# A nanobody against a flatworm leucine-rich repeat protein

The target is Leucine-rich repeat-containing protein 1 from Platyhelminthes, and the sequence used here may be a single domain of it.

Target sequence: MFTCLPFVKPCGKQIDHIDRRHAKLDQVPDEVLRSFRTLEECRLDANQIKELPKARNFFRLERIRYLTLSDNDLTRIPPGLGNFSQLVELDISRNDISELPPSIRLCDSLQIIDISNNPLQR

The binder is a 125-residue nanobody (VHH), with three binding loops called CDR1, CDR2 and CDR3.

Starting nanobody: QVQLVESGGGSVQAGGSLRLSCAASGYTVTSYASGWFRQAPGKEREGVAALSAPLGYTYYADSVKGRFTVSLDNAKNTVYLQMNSLKPEDTALYYCAAIARFIIGSVSEEDAQYWGQGTQVTVSA

The predicted pose of the binder on its target:
Amino acid sequence: MFTCLPFVKPCGKQIDHIDRRHAKLDQVPDEVLRSFRTLEECRLDANQIKELPKARNFFRLERIRYLTLSDNDLTRIPPGLGNFSQLVELDISRNDISELPPSIRLCDSLQIIDISNNPLQR
Amino acid sequence: QVQLVESGGGSVQAGGSLRLSCAASGYTVTSYASGWFRQAPGKEREGVAALSAPLGYTYYADSVKGRFTVSLDNAKNTVYLQMNSLKPEDTALYYCAAIARFIIGSVSEEDAQYWGQGTQVTVSA
Repeated sequence: MFTCLPFVKPCGKQIDHIDRRHAKLDQVPDEVLRSFRTLEECRLDANQIKELPKARNFFRLERIRYLTLSDNDLTRIPPGLGNFSQLVELDISRNDISELPPSIRLCDSLQIIDISNNPLQR
Repeated sequence: QVQLVESGGGSVQAGGSLRLSCAASGYTVTSYASGWFRQAPGKEREGVAALSAPLGYTYYADSVKGRFTVSLDNAKNTVYLQMNSLKPEDTALYYCAAIARFIIGSVSEEDAQYWGQGTQVTVSA
């Protein structure tokens, strides 16, 4: 059982939502990676992100439920996607992705996926 | 380029069966959800069935549940619609579609990205 004690470092504000749409980003911002324990919603649509981090921290977003990355420059989705067992919605539309990782089958909570406007072949 | 070609349509008496095929090229059916739609004369096109290979789920409209089965053959890159116990109200032009945005519990034509030309199914009383 975990509790916050009065003489221990105060419980910080938990970040559960990050929205950086239209922010001229070329990579996933560090604040997303630092919030991996608590983040439930991540909106990064309409940026210039070319790849998702391969670092374990991005695929440690174990509480993530909503992830939108539409209108970016992604070419692949790493197999770590399968770690997102609570993911409900994934929007990766309007990118340059050529195939989905087979690990997407591990996303047991997924209800909505948008892969439109990608060069999916094979 | 992406191409979907339906086949297997035809005429059958009520109570009969037909199997529709949708041969896909230019993409892999296991990367999309595949849907079957139909349009009766003078009616709007409606979703009938869908199969999402990436997510492992199937959907059927209430009007066809228990009678129609959607399946795929990965090696042939083909989606099938087995239609049993056909009724005159199943008469329509049947289309297959690649669904790039799919939502559990629904099949809507606005979610389809690629369409076939259609195959006619006629069920006589």

Residues are numbered sequentially along each chain, without an antibody numbering scheme. The site lies toward the target's C-terminal end and includes a strand at I112 to D114, the loops on either side and a nearby helix.

The effect of each mutation is inferred from predictions, so structures and outcomes alike are computed rather than measured. Each mutant is compared with the parent sequence, meaning the best design up to that point.

## CDR3 and the target's strand

Q: What does A112Y do in the nanobody's CDR3?

A: It is predicted to be deleterious. The alanine makes no lasting contact with the target, and with tyrosine the complex has no reliable pose. No lost contact explains this, though the bulky ring might disturb the shape of the loop.

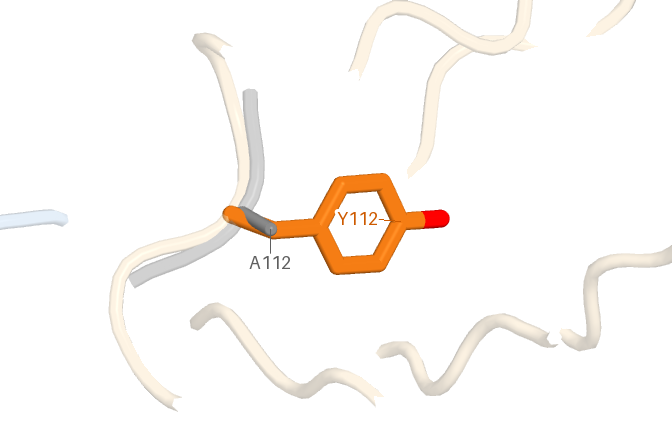
A112Y laid onto the parent's pose, with no target residue near enough to draw; close-ups show the old side chain in gray, the new in orange and target residues in blue. Each close-up shows one of several predicted models, with close polar atoms joined by dashes; some don't hold up in repeat predictions, and the text doesn't count them.

Q: How does A100F, also in CDR3, fare?

A: This mutation is predicted to be neutral. The alanine forms a backbone hydrogen bond with target I115 and rests against I115 and S116. Phenylalanine keeps the bond and the S116 contact but no longer packs against I115. The ring seems to be tolerated without adding anything, and alanine stays.

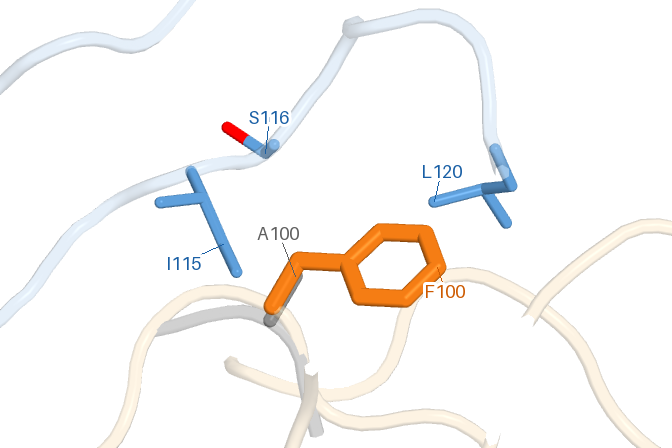
A100F with target I115, S116 and L120.

Q: What about I104L, further along the loop?

A: Predicted binding is essentially unchanged. Both residues lie against target Q111 and pair with its backbone. These similarly sized aliphatic side chains appear to do the same job, and the parent sequence keeps isoleucine.

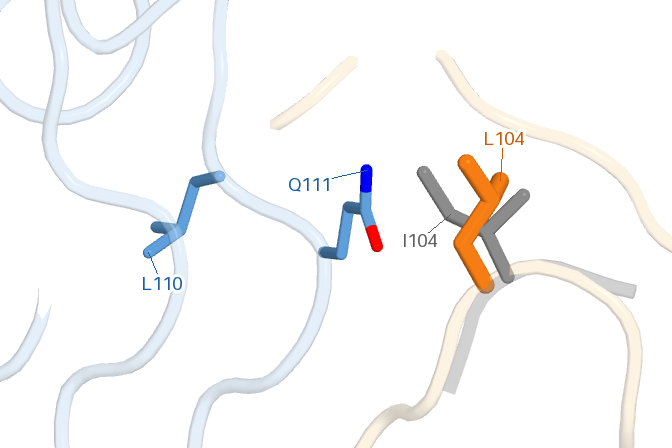
I104L with target L110 and Q111.

Q: What happens with F102P in CDR3?

A: The mutation is predicted to diminish binding. The phenylalanine packs against target I113 and shares a backbone hydrogen bond with it, whereas the mutant has no dependable pose. Proline removes both the aromatic ring and the backbone NH, so it probably suits neither the packing nor the strand-like pairing.

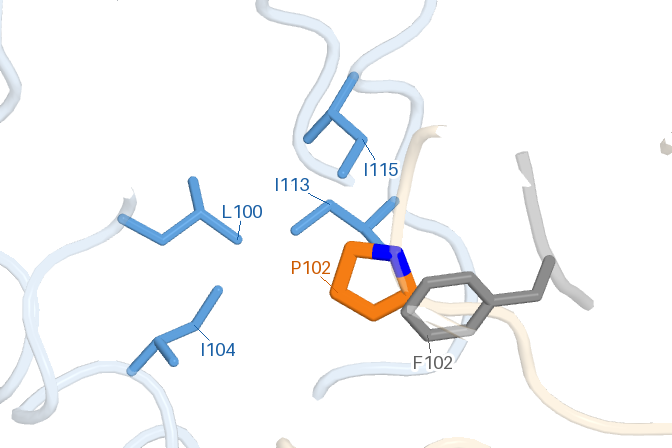
F102P laid onto the parent's pose, with target L100, I104, I113 and I115.

## CDR2 and its neighbouring loops

Q: What is the effect of P54V in CDR2?

A: It is predicted to be beneficial. The proline only grazes I104 and R105 in the target's helix, while valine packs against that I104. Elsewhere, nanobody Q113 gains a hydrogen bond to the backbone of target N117. A branched nonpolar side chain on a freer backbone may let the loop settle against the helix. P54V joins the parent sequence.

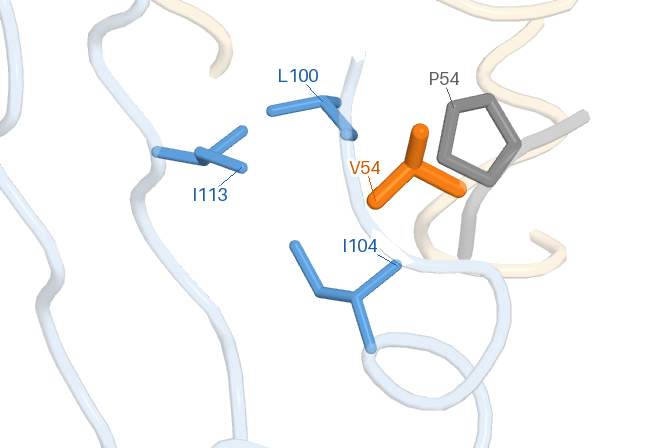
P54V with target L100, I104 and I113.

Q: How does the nanobody respond to I103P in CDR3?

A: The mutation is predicted to be strongly deleterious. The isoleucine rests on target I112, and with proline no reliable pose emerges. Both flanking residues pair with the target's backbone, so proline may distort that extended stretch as well as remove a hydrophobic contact.

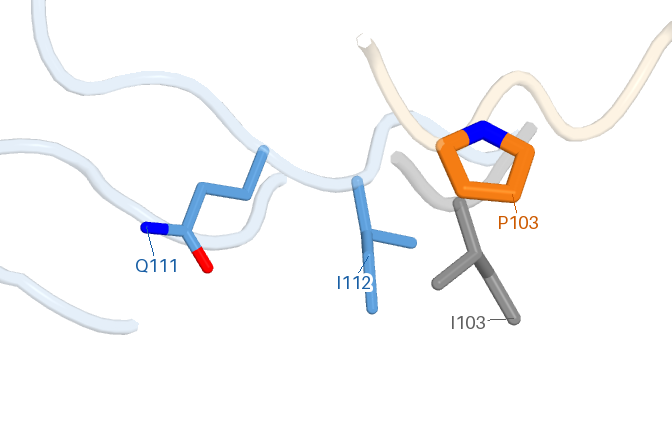
I103P with target Q111 and I112.

Q: What does Y27F do in CDR1?

A: Its predicted effect is neutral. Either ring only brushes target L120 and Q121, which suggests that the tyrosine hydroxyl contributes little at this edge. The mutation is not carried forward.

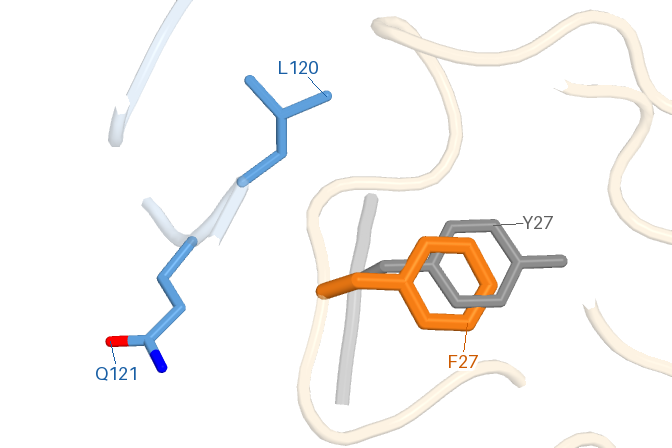
Y27F with target L120 and Q121.

Q: And L55W, in CDR2?

A: This mutation is predicted to diminish binding. The leucine packs against target L110, and tryptophan keeps that contact while also reaching I113. The contacts alone do not explain the decline, although the large, rigid ring may fit awkwardly.

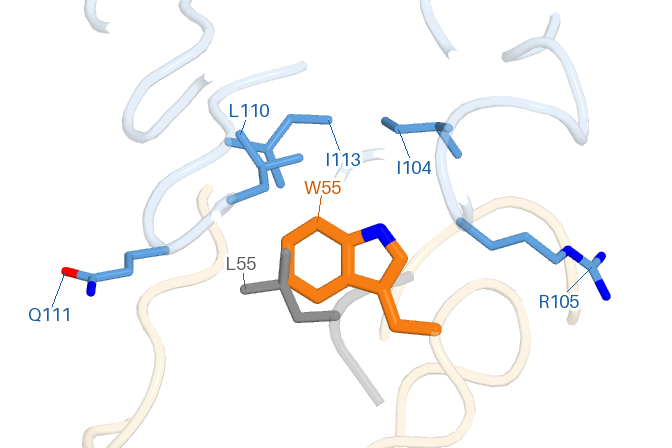
L55W with target I104, R105, L110, Q111 and I113.

## Side chains along CDR3 and CDR2

Q: What comes of A100N in CDR3?

A: It is predicted to be deleterious. Asparagine still touches target S116 but loses the backbone bond that alanine makes with I115. Nanobody A53 and V54 gain hydrogen bonds to target R105, and V54 reaches target L100. However, nanobody L55 leaves target L110, and nanobody Q113 loses S116 and N117. Since the larger phenylalanine is tolerated, the cause is more likely asparagine's polarity or backbone preferences than its size.

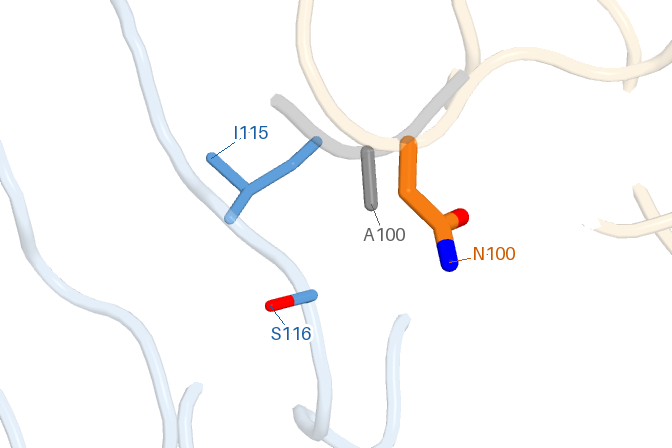
A100N with target I115 and S116.

Q: How does Q113N, near the end of CDR3, compare with the parent sequence?

A: Predicted binding diminishes. The glutamine lies against target S116 and hydrogen-bonds to the backbone of N117, while asparagine hardly reaches S116 and loses the bond. Nanobody A100 regains packing against target I115, but the amide, now one carbon shorter, apparently cannot span the gap.

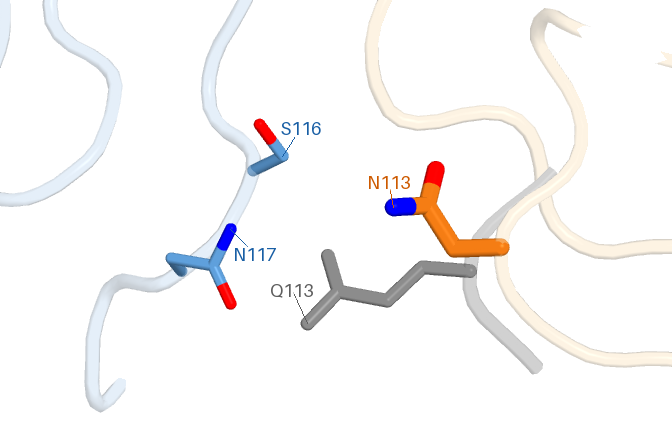
Q113N with target S116 and N117.

Q: What does L55R do in CDR2?

A: The mutation is predicted to be deleterious. Arginine trades leucine's packing against target L110 for a hydrogen bond to that residue's backbone and a contact with I113. Together with the tryptophan mutant, this suggests that a compact nonpolar side chain suits this hydrophobic patch better than a larger one.

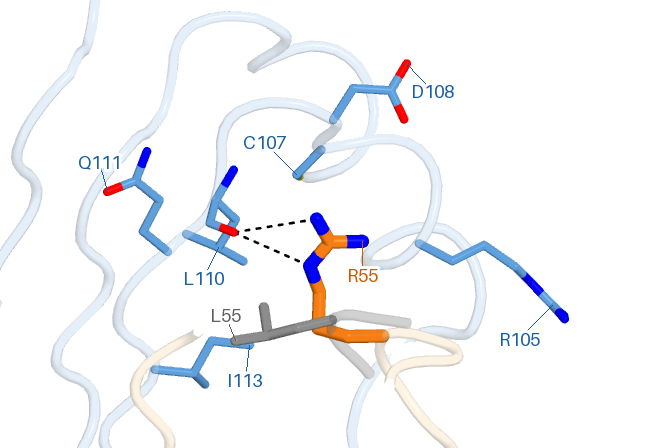
L55R with target R105, C107, D108, L110, Q111 and I113.

Q: What is the outcome of R101Y in CDR3?

A: It is predicted to diminish binding sharply. The arginine lies against target D114 and forms a salt bridge with it, and the tyrosine mutant has no trustworthy pose. With target E89 also nearby, this acidic spot probably calls for a positive charge.

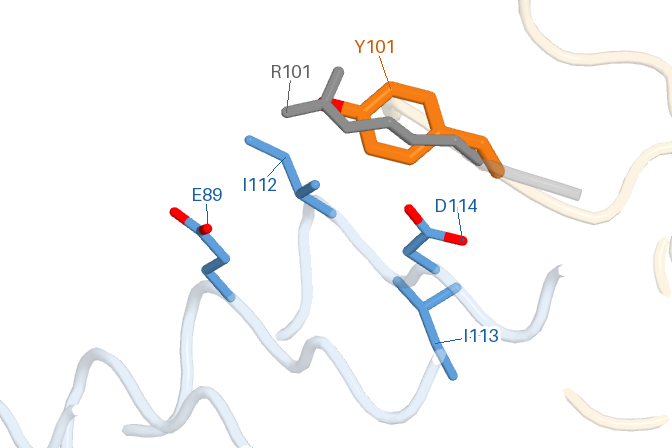
R101Y with target E89, I112, I113 and D114.

## CDR2, CDR1 and the target's C-terminal stretch

Q: How does S52L in CDR2 fare?

A: It is predicted to boost binding substantially. The serine has no persistent contact with the target, whereas leucine packs against I115, and the pose shifts. Nanobody T30 now hydrogen-bonds to the backbone of target L120, and nanobody S31 to the backbones of I115 and S116. In exchange, nanobody T28, Y32 and V54 lose their packing against target R122, I115 and I104, respectively.

Leucine plausibly supplies a hydrophobic anchor that also seats CDR1 better. S52L becomes part of the parent sequence.

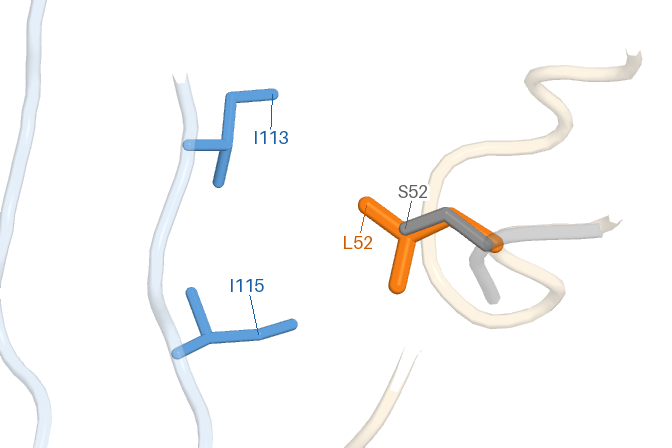
S52L with target I113 and I115, the old binder laid onto the new pose.

Q: What about Y32H in CDR1?

A: This mutation is predicted to be deleterious. In the shifted pose, the tyrosine rests on target S116 and hydrogen-bonds to N117. Histidine keeps only the S116 contact, perhaps because it has a shorter reach. Nanobody T30 also loses its bond to the backbone of target L120, and S31 its bonds to I115 and N117, so the tyrosine may help position the whole loop.

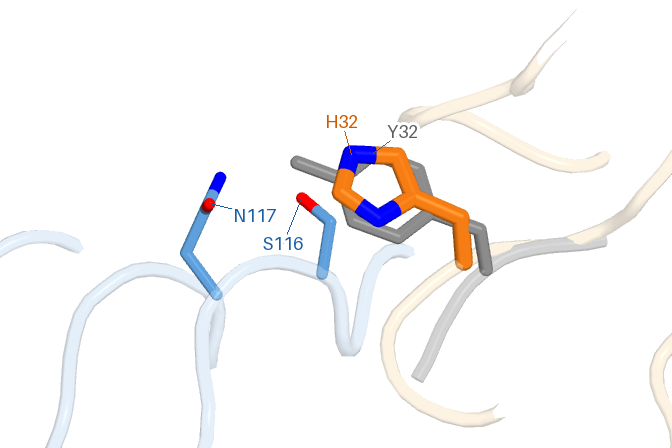
Y32H with target S116 and N117.

Q: What does T30L do in the same loop?

A: It is predicted to boost binding. The threonine bonds to the backbone of target L120 and touches R122. Leucine gives up the bond but packs against L120, Q121 and R122. Nanobody S31 loses hydrogen bonds to the backbones of target I115, N117 and N118 while gaining packing against S116 and L120, and nanobody I104 reaches target L110. The broader nonpolar contact seems to outweigh the lost bonds, and T30L enters the parent sequence.

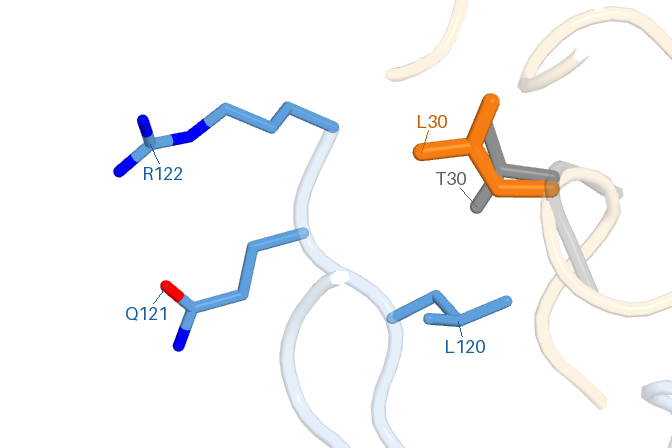
T30L with target L120, Q121 and R122.

## Packing in CDR3 and CDR1

Q: How does I104Y in CDR3 compare with the parent sequence?

A: The mutation is predicted to diminish binding. Tyrosine preserves the packing and backbone bond with target Q111 but loses isoleucine's contact with L110. Nanobody S31 gains a bond to the backbone of target N118 and leaves L120, while nanobody L52 and L55 meet target I113 and L55 leaves L100. Given that leucine is tolerated in an earlier parent, the position seems to prefer a medium-sized aliphatic side chain to a large ring.

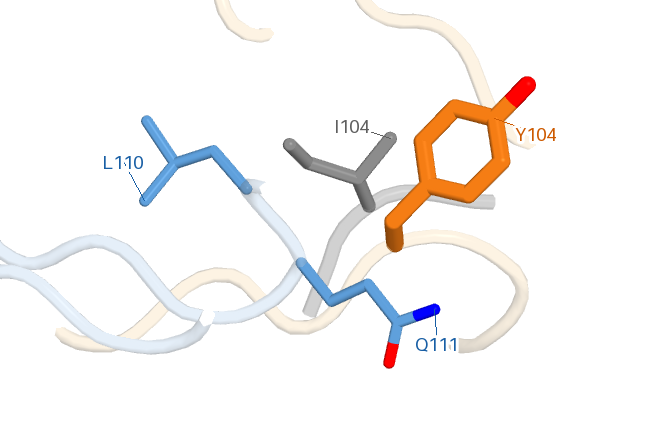
I104Y with target L110 and Q111.

Q: What happens with F102G in CDR3?

A: It is predicted to be highly deleterious. Glycine keeps the backbone bond with target I113 but has no side chain to pack there. Nanobody L52, L55 and I104 also lose their contacts with target I115, L100 and L110, respectively. New contacts, from nanobody L55 to target I113 and from nanobody N74 to the backbone of Q121, do not compensate. As with proline, the ring is gone, suggesting that it holds the surrounding hydrophobic cluster together.

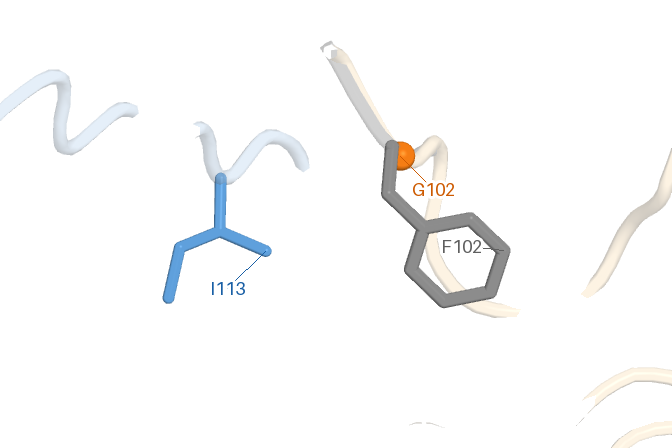
F102G with target I113.

Q: What is the effect of L30D in CDR1?

A: Predicted binding diminishes greatly. Leucine covers target L120, Q121 and R122, while aspartate makes no stable contact, even with the arginine. Nanobody S31, F102 and I104 also lose their packing against target L120, I113 and L110. A short, charged side chain is probably a poor match for a spot that favors nonpolar packing.

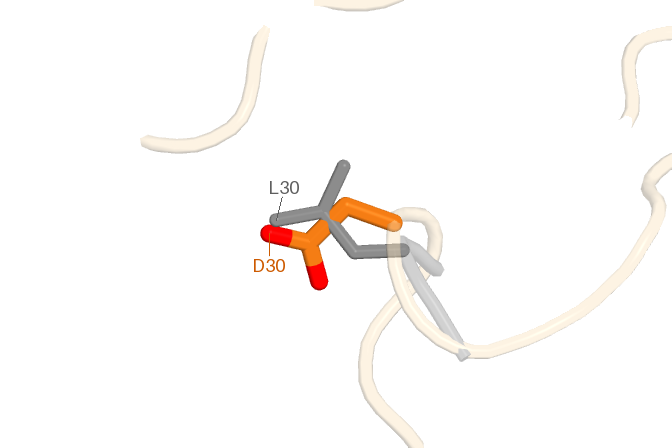
L30D with the old binder laid onto the new pose and no target residue near enough to draw.

## What this target wants from a binder

The best design carries P54V, S52L and T30L. It is predicted to bind far better than the starting nanobody, with a confidently modelled interface.

Final nanobody: QVQLVESGGGSVQAGGSLRLSCAASGYTVLSYASGWFRQAPGKEREGVAALLAVLGYTYYADSVKGRFTVSLDNAKNTVYLQMNSLKPEDTALYYCAAIARFIIGSVSEEDAQYWGQGTQVTVSA

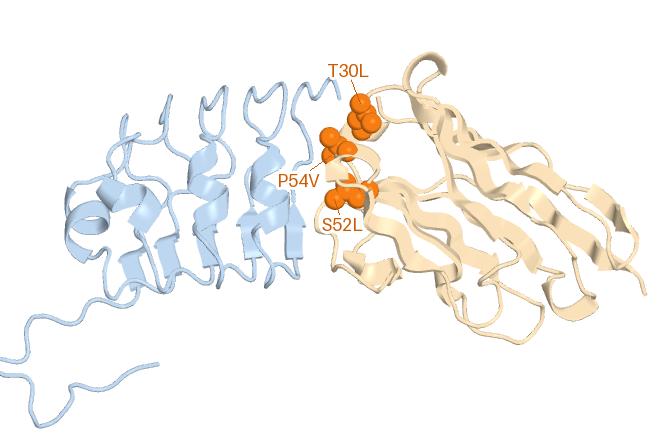
The whole final complex, with the target in pale blue, the binder in pale orange and the side chains that differ from the start as orange spheres.

The predictions favor a CDR3 that runs alongside the target's strand, with nanobody F102 and I104 pairing with the backbones of target I113 and Q111. Position 102 does best with its aromatic ring, and 104 with an aliphatic side chain. Nanobody R101 supplies a positive charge, whose partner is target D114 at the start and E89 in the final pose.

Around this core, the predictions favor medium-sized nonpolar side chains. Nanobody L52 sits on target I115, L55 on target L100 and I104, and L30 on target L120 to R122, with V54 ending up against R122. Nanobody S31 and Y32 add hydrogen bonds to target S116 and N117.

In the nanobody, the predictions argue against proline at 102 or 103, glycine at 102, aspartate at 30, asparagine at 100, tryptophan or arginine at 55, and tyrosine at 101, 104 or 112. They also disfavor shortening Y32 to histidine or Q113 to asparagine. Overall, they favor well-fitted hydrophobic packing around an intact backbone pairing and salt bridge.